# Side-chain swaps in a minibinder against a 4'-phosphopantetheinyl transferase domain

A site that mixes charged and oily groups poses two chemical problems at once. Its nonpolar surface offers something to bury, but any charge stripped of water along the way needs a new partner. The site studied here, on a 4'-phosphopantetheinyl transferase domain-containing protein from Microbacteriaceae, set several carboxylates and a lysine beside tryptophan, leucine and proline side chains, with loops making up much of the rest.

Target sequence: MRTGDLLLRRGAAVDGRAMLRTLVAELAAVAPEDVRIVARCPDCGGEHGRPVVMAPDAATEVRVSLAHSGDITVAAALVGGSVGVDAEQRTPGESTAMTDAGDSAPAPHTADELRQWTRIEAVLKADGRGLRVDPATVVFEQTDDLLLAAVPGDPRRYLVRDAHLGDDLFVTVALER

Starting minibinder, 78 residues: RPKSPEEIFVERMLEASRRIFKTSDDVRGFAHYLLKQTEEQMGDRELRDELLEALLRATTPEEIIRALEDFYREHFGR

Predicted complex (target, then binder):
């Protein structure tokens, strides 16, 4: 799926970084094997943080985001601004089906609840500060057909869009305007 | 002594949980967010799986905060 300078791709959860390298190579017109992406968590320093394109120089302005849900990966790449993506599979009723061990299990989220959290997570990924930002501070404003988001301490505004990557998946992308 | 990335992460989850549960009506939505953040951000596999299990058992704000507090005390002891 392509919309202007945005690419989105759904795939298996084998190697999300390989998916990102492919998208970056396409947008920046470089060889995929030349693309180097580093993932560093700003909160923990581990290897599972926000991915950043480090090379080649022609590609370092491409921003990327990954989302995982079960065995599904969604990759996003954007030229010219920050991007965040989140994806959620529909919760199976089986996991919330009553069992003796399941009496303490939380009830499944409704579709509306999952959509709302997918939007919040996409925005927070585009913001990039992780848990330093209180998700409750994300503000949404519907203006005509545009859903806009803002987060305190971030001067950017995000366009929030649903993406259709299958009927089994909620996908939301947040794009820096 | 510098805190490990795992300790910092759990500290931030606890701080965020305490703030959010004061105002959020969507406890289950925020619990889902915490599970996803743990799965994506916690580098140590054994700590991650233990924390996920504890959070999955918690169904109220008080239980979530207690789970995080107990996990923090058990593994980091500060």

All structures were predicted, and every binding outcome was computed from them rather than measured. The binder met the target through helix 1, helix 2 and the loop between them. Each mutant was made from the best design so far, called the baseline, and compared with it.

## T23L

For binding to the target, T23L was predicted to be detrimental. Binder Thr23, at the end of helix 1, had no consistent contact with the target, and the leucine mutant could not be placed on the target reliably. No lost contact explained the result. Threonine can hydrogen-bond to nearby backbone where a helix ends, so its role may have been to shape the binder itself. The starting design remained the baseline.

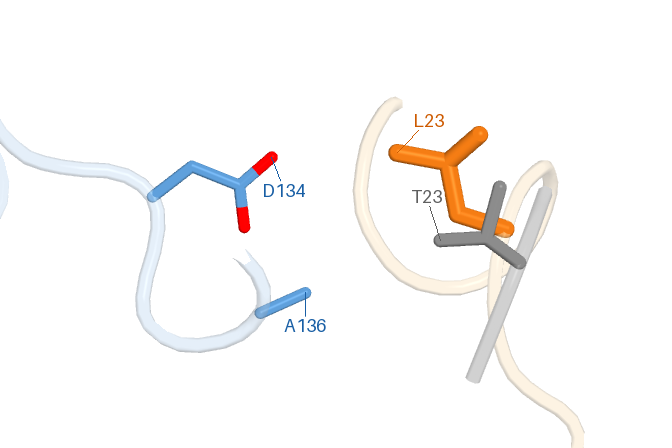
T23L is shown with the old side chain in gray, the new one in orange, and target Asp134 and Ala136 in blue. The close-ups each come from a single predicted structure, whose polar contacts are dashed; the text follows the consensus of the predictions, so the two can differ.

## R28M

In silico, R28M lowered the expected affinity for the target. Binder Arg28, early in helix 2, formed a salt bridge with target Glu113 and hydrogen bonds to the backbone of target Ala107 and Pro108. It also lay against Ala107 and His109 in that loop, with a backbone hydrogen bond to the latter. With methionine, the binding geometry became uncertain. Methionine is long and flexible but has no charge or side-chain hydrogen-bond donor, which probably cost the binder its hold on the loop. Arg28 was kept.

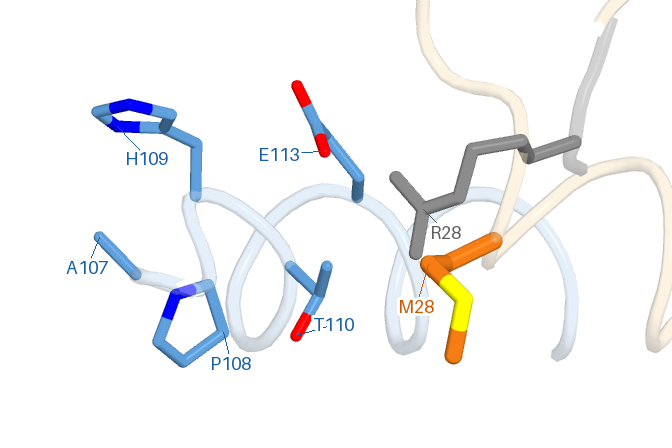
R28M is shown with target Ala107, Pro108, His109, Thr110 and Glu113.

## R28L

The R28L mutant was predicted to bind the target worse. Leucine at the same helix 2 position also gave no dependable model of the complex. Both replacements suit a helix and offer nonpolar surface, so their shared result suggested that the target loop and Glu113 called for arginine's charge and hydrogen bonds. The baseline was unchanged.

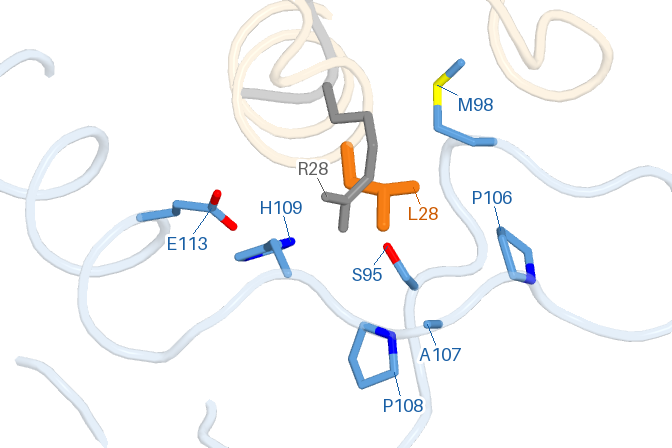
R28L is shown with target residues including Pro106, Ala107, Pro108, His109 and Glu113.

## A31R

For modelled binding, A31R was highly beneficial. Binder Ala31 in helix 2 had no regular partner on the target, and arginine only grazed target Pro106. Elsewhere, binder Pro5 gained contact with target His48, and binder Glu40 gained a hydrogen bond to the backbone of target His68.

These modest changes did not fully explain so large a gain. An added positive charge may have been favorable near this acidic site even without a salt bridge. A31R was carried forward into the new baseline.

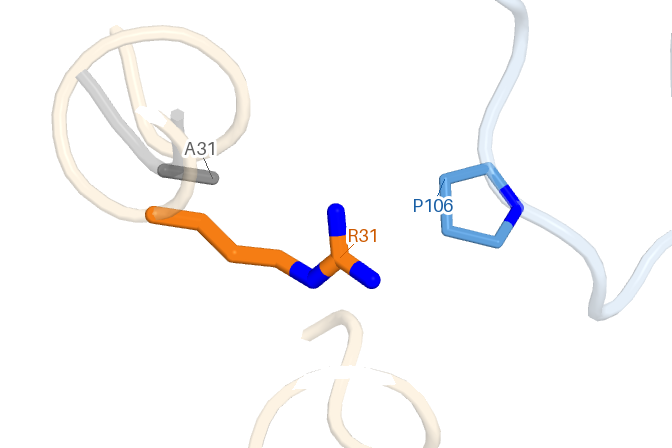
A31R is shown with target Pro106.

## H32E

The calculations indicated that H32E should sharply lower affinity for the target. In the baseline, binder His32 in helix 2 hydrogen-bonded to target Glu88 and rested against target His109 and Trp117. The glutamate mutant had no trustworthy placement. The likely cause was the exchange of a ring able to donate a hydrogen bond for a carboxylate that would repel Glu88. His32 stayed.

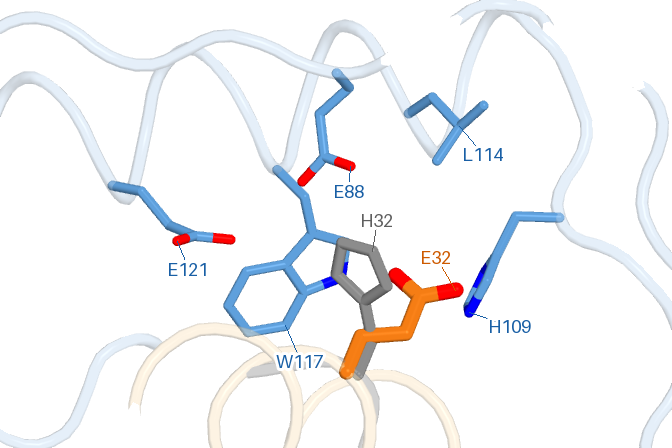
H32E, laid onto the earlier design's pose, is shown with target Glu88, His109, Leu114, Trp117 and Glu121.

## E40R

The E40R mutant bound the target far worse in the predictions. Binder Glu40, late in helix 2, lay against target His68, hydrogen-bonded to its backbone and formed a salt bridge with target Lys125, although it also sat near the negative charge of target Asp86. Arginine kept none of those contacts and brought a positive charge close to Lys125. Binder Pro5, Tyr33 and Lys36 also lost their packing against target His48, Leu124 and Glu121, respectively.

The local lysine apparently mattered more here than the site's overall acidity. The swap was dropped.

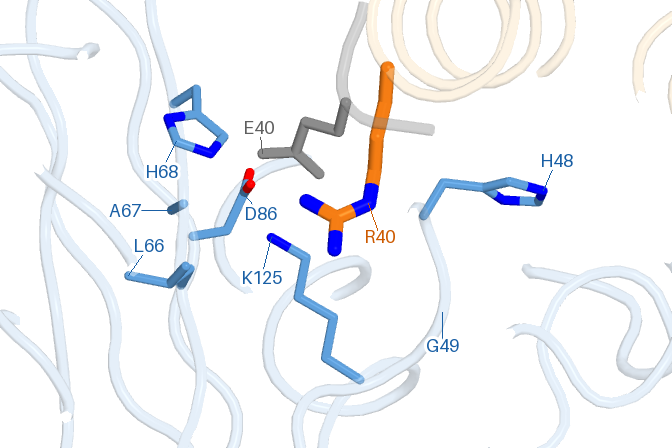
E40R is shown with target residues including His48, His68, Asp86 and Lys125.

## K36Y

For computed binding, K36Y was strongly detrimental. Binder Lys36 reached from helix 2 into an acidic cluster, forming salt bridges with target Asp86, Glu88 and Glu121 and a hydrogen bond to the backbone of target Ala87. With tyrosine, the prediction did not settle on a convincing complex. A bulky neutral ring would presumably leave those carboxylates without their counter-charge. Lys36 was retained.

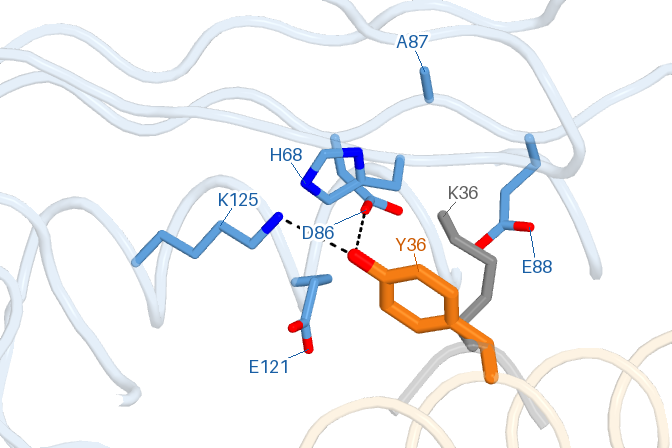
K36Y is shown with target His68, Asp86, Ala87, Glu88, Glu121 and Lys125.

## R31Q

In silico, R31Q greatly reduced the expected affinity. Glutamine at this helix 2 position brushed target Pro106 just as arginine had, so the contacts did not account for the difference. Neutral alanine and neutral glutamine both fell well short of arginine, which fitted a longer-range electrostatic contribution without proving it. Binder Arg31 stayed in the baseline.

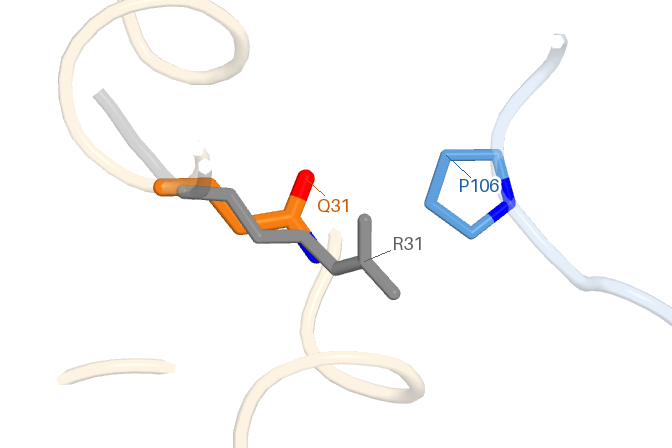
R31Q is shown with target Pro106.

## I20Y

The I20Y mutant was predicted to bind the target better. Binder Ile20 in helix 1 had leaned on target Asp134, whereas tyrosine lay against target Trp117, Pro135 and Ala136. Aromatic rings fit well against tryptophan and proline, and reaching this nonpolar patch plausibly produced the gain.

Elsewhere, binder Asp26 gained a hydrogen bond to target Trp117, and binder Pro5 shifted from target His48 to Cys44. Binder His32 lost contact with Trp117, and binder Glu40 lost its hydrogen bond to target His68. I20Y was carried forward, making A31R+I20Y the baseline.

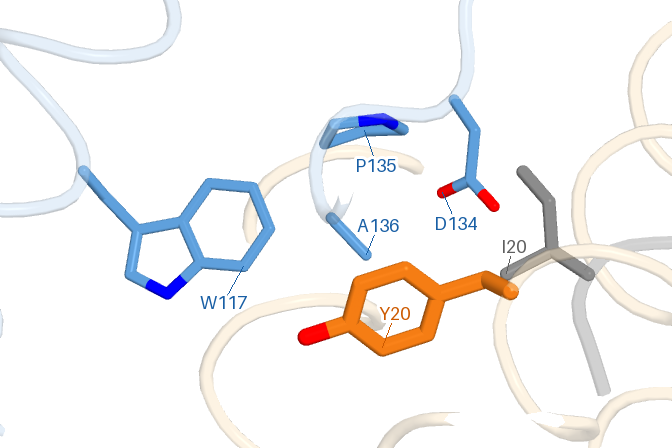
I20Y is shown with target Trp117, Asp134, Pro135 and Ala136.

## A16I

For binding to the target, A16I was modelled as severely detrimental. Binder Ala16 in helix 1 made only glancing contact with target Leu131. Isoleucine reached target Asp134 and Pro135, but binder Lys36 lost its packing against target Glu121. The larger, branched side chain may have acted as a wedge, adding local contact while disturbing the seating of helix 2. Ala16 was kept.

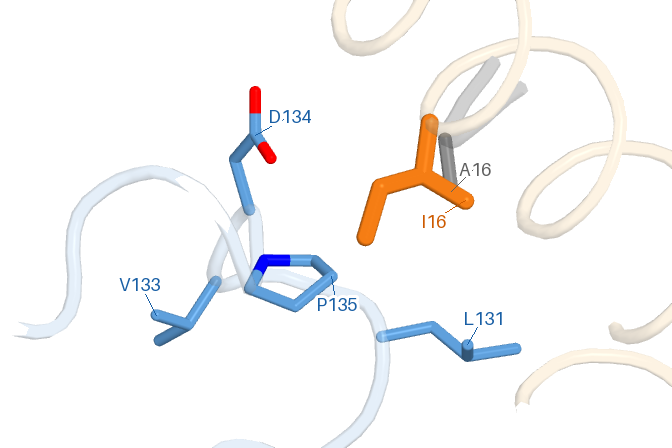
A16I is shown with target Leu131, Val133, Asp134 and Pro135.

## I8V

The calculations suggested that I8V should leave affinity about the same. Binder Ile8, early in helix 1, touched target Cys44, and the shorter valine did too. Salt bridges appeared between binder Arg12 and target Asp43 and between binder Glu40 and target Lys125, while Glu40 also came near the like charge of target Asp86. Either branched side chain seemed sufficient to cover the cysteine. With no clear gain, the baseline kept Ile8.

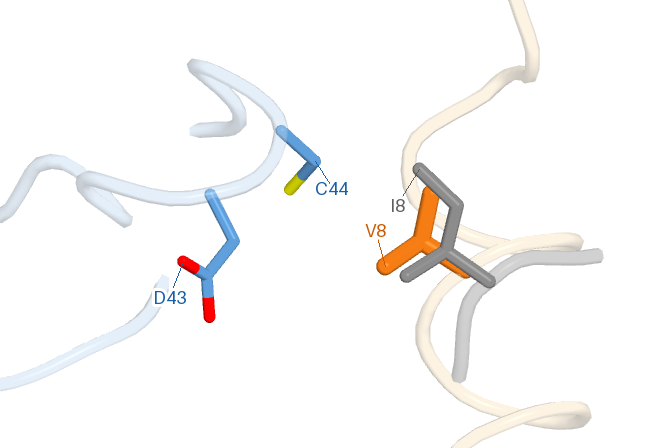
I8V is shown with target Asp43 and Cys44.

## Q41G

The Q41G mutant was computed to bind about as well as the baseline. Binder Gln41, near the end of helix 2, rested on target His48, and glycine made a backbone hydrogen bond to that residue instead. Binder Phe9 and Gln37 gained contacts with target Cys41 and Leu131, respectively. The glutamine side chain appeared dispensable, perhaps because these contacts offset its loss. The swap was not carried forward.

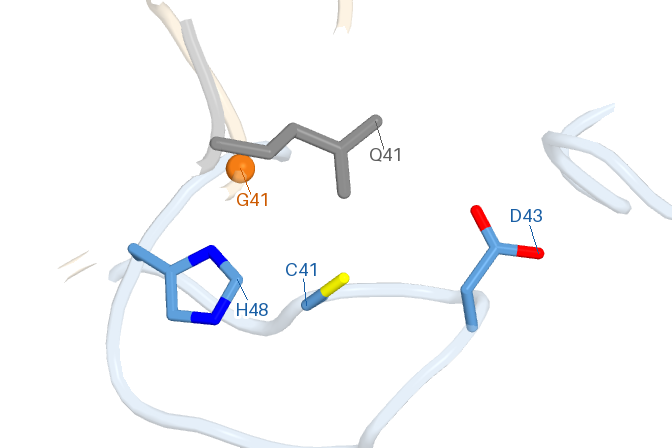
Q41G is shown with target Cys41, Asp43 and His48.

## D26Y

For predicted binding, D26Y was detrimental. Binder Asp26, in the loop between the helices, hydrogen-bonded to target Trp117. Tyrosine instead lay against target Glu113 and hydrogen-bonded to it, while binder Tyr20 lost contact with Trp117.

Binder Arg12 gained a salt bridge to target Asp43, binder Ala16 settled against target Leu131, and binder Glu40 approached target Asp86. Loosening the contacts around the tryptophan seemed to cost more than the new ones supplied. Asp26 stayed.

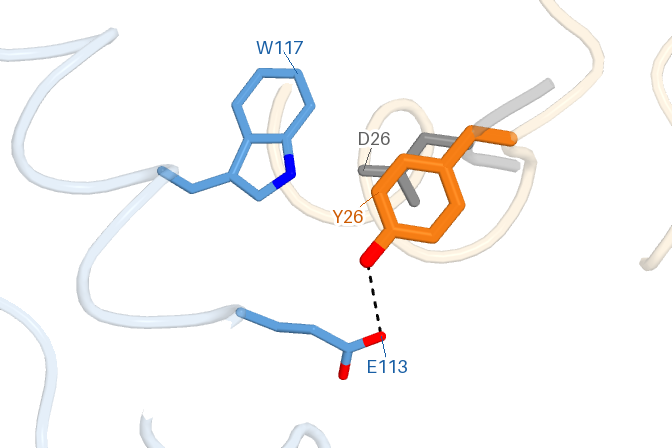
D26Y is shown with target Glu113 and Trp117.

## Y33W

In silico, Y33W was expected to lower affinity for the target. Binder Tyr33, in the middle of helix 2, nestled among target Trp117, Glu121, Leu124, Leu131 and Pro135. Tryptophan kept the nonpolar partners and hydrogen-bonded to Glu121, as did binder Gln37. However, binder Lys36 lost both its salt bridge and its packing with Glu121, suggesting that the larger ring had disrupted a more valuable interaction.

Binder Arg12 also paired with target Asp43, and binder Glu40 neared target Asp86, but both changes had accompanied the neutral I8V swap and were unlikely explanations. Tyr33 was retained.

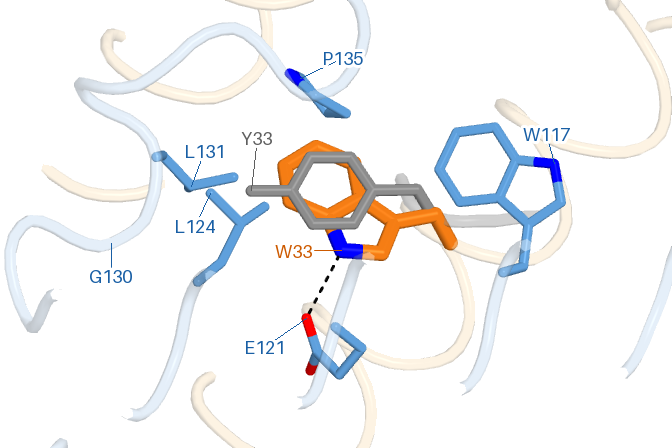
Y33W is shown with target Trp117, Glu121, Leu124, Gly130, Leu131 and Pro135.

## G29S

The G29S mutant was predicted to bind the target far worse. Binder Gly29, early in helix 2, lightly touched target His109 and Trp117. Serine pressed against Trp117, which lost both its contact with binder Tyr20 and its hydrogen bond with binder Asp26. Binder Arg12, Ala16 and Glu40 changed as they had with D26Y. Even a small side chain here apparently crowded the tryptophan and separated it from its other partners. The baseline kept Gly29.

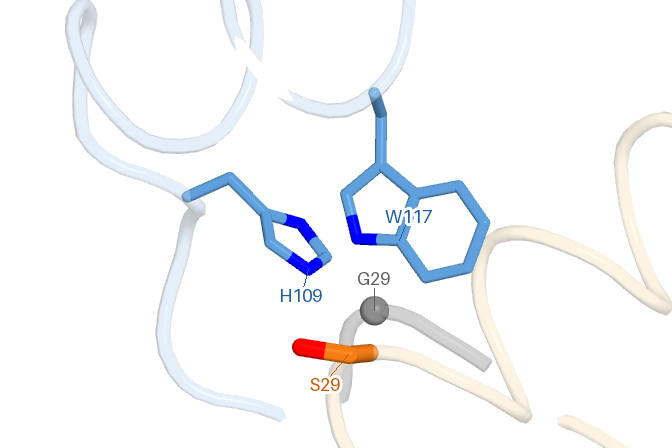
G29S is shown with target His109 and Trp117.

## The best design and what the target favored

The best design of the series was A31R+I20Y. Its predicted binding ranked far above that of the start, and its interface was modelled with confidence.

Final sequence: RPKSPEEIFVERMLEASRRYFKTSDDVRGFRHYLLKQTEEQMGDRELRDELLEALLRATTPEEIIRALEDFYREHFGR

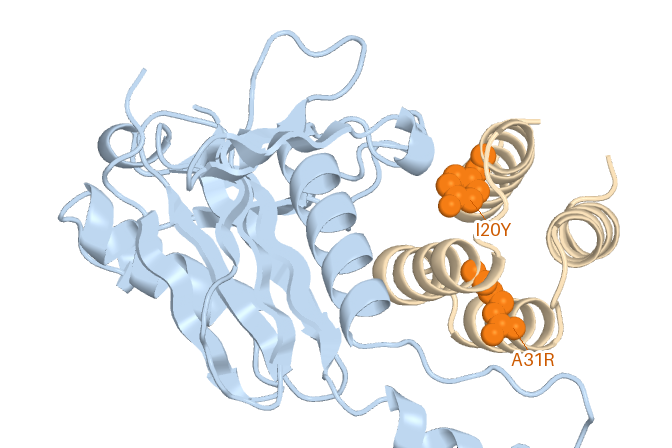
The whole final complex is shown with the target in pale blue, the binder in pale orange and the A31R+I20Y side chains as orange spheres.

The predictions favored a binder whose helix 2 met the target's acids with positive charges and hydrogen-bond donors. Binder Lys36 paired with target Asp86, Glu88 and Glu121, binder His32 with target Glu88, and binder Arg28 with target Glu113 and the adjoining loop backbone. Arginine was also strongly preferred at binder position 31 despite little direct contact. At binder position 40, near target Lys125, glutamate was much preferred to arginine, although its contacts varied between models.

On the nonpolar patch around target Trp117 and Pro135, the predictions favored tyrosines at binder positions 20 and 33, accompanied by binder Phe30 and a hydrogen-bond acceptor, Asp26, in the binder's loop. They also favored little bulk at binder Ala16 and Gly29, and threonine over leucine at position 23. Binder positions 8 and 41 tolerated the smaller residues tried.

By these predictions, the swaps to avoid were those that removed the binder's positive charges at 28, 31 or 36, put an acid beside target Glu88 or a base beside target Lys125, or added bulk that gained a local contact at the expense of existing ones with target Trp117 or Glu121.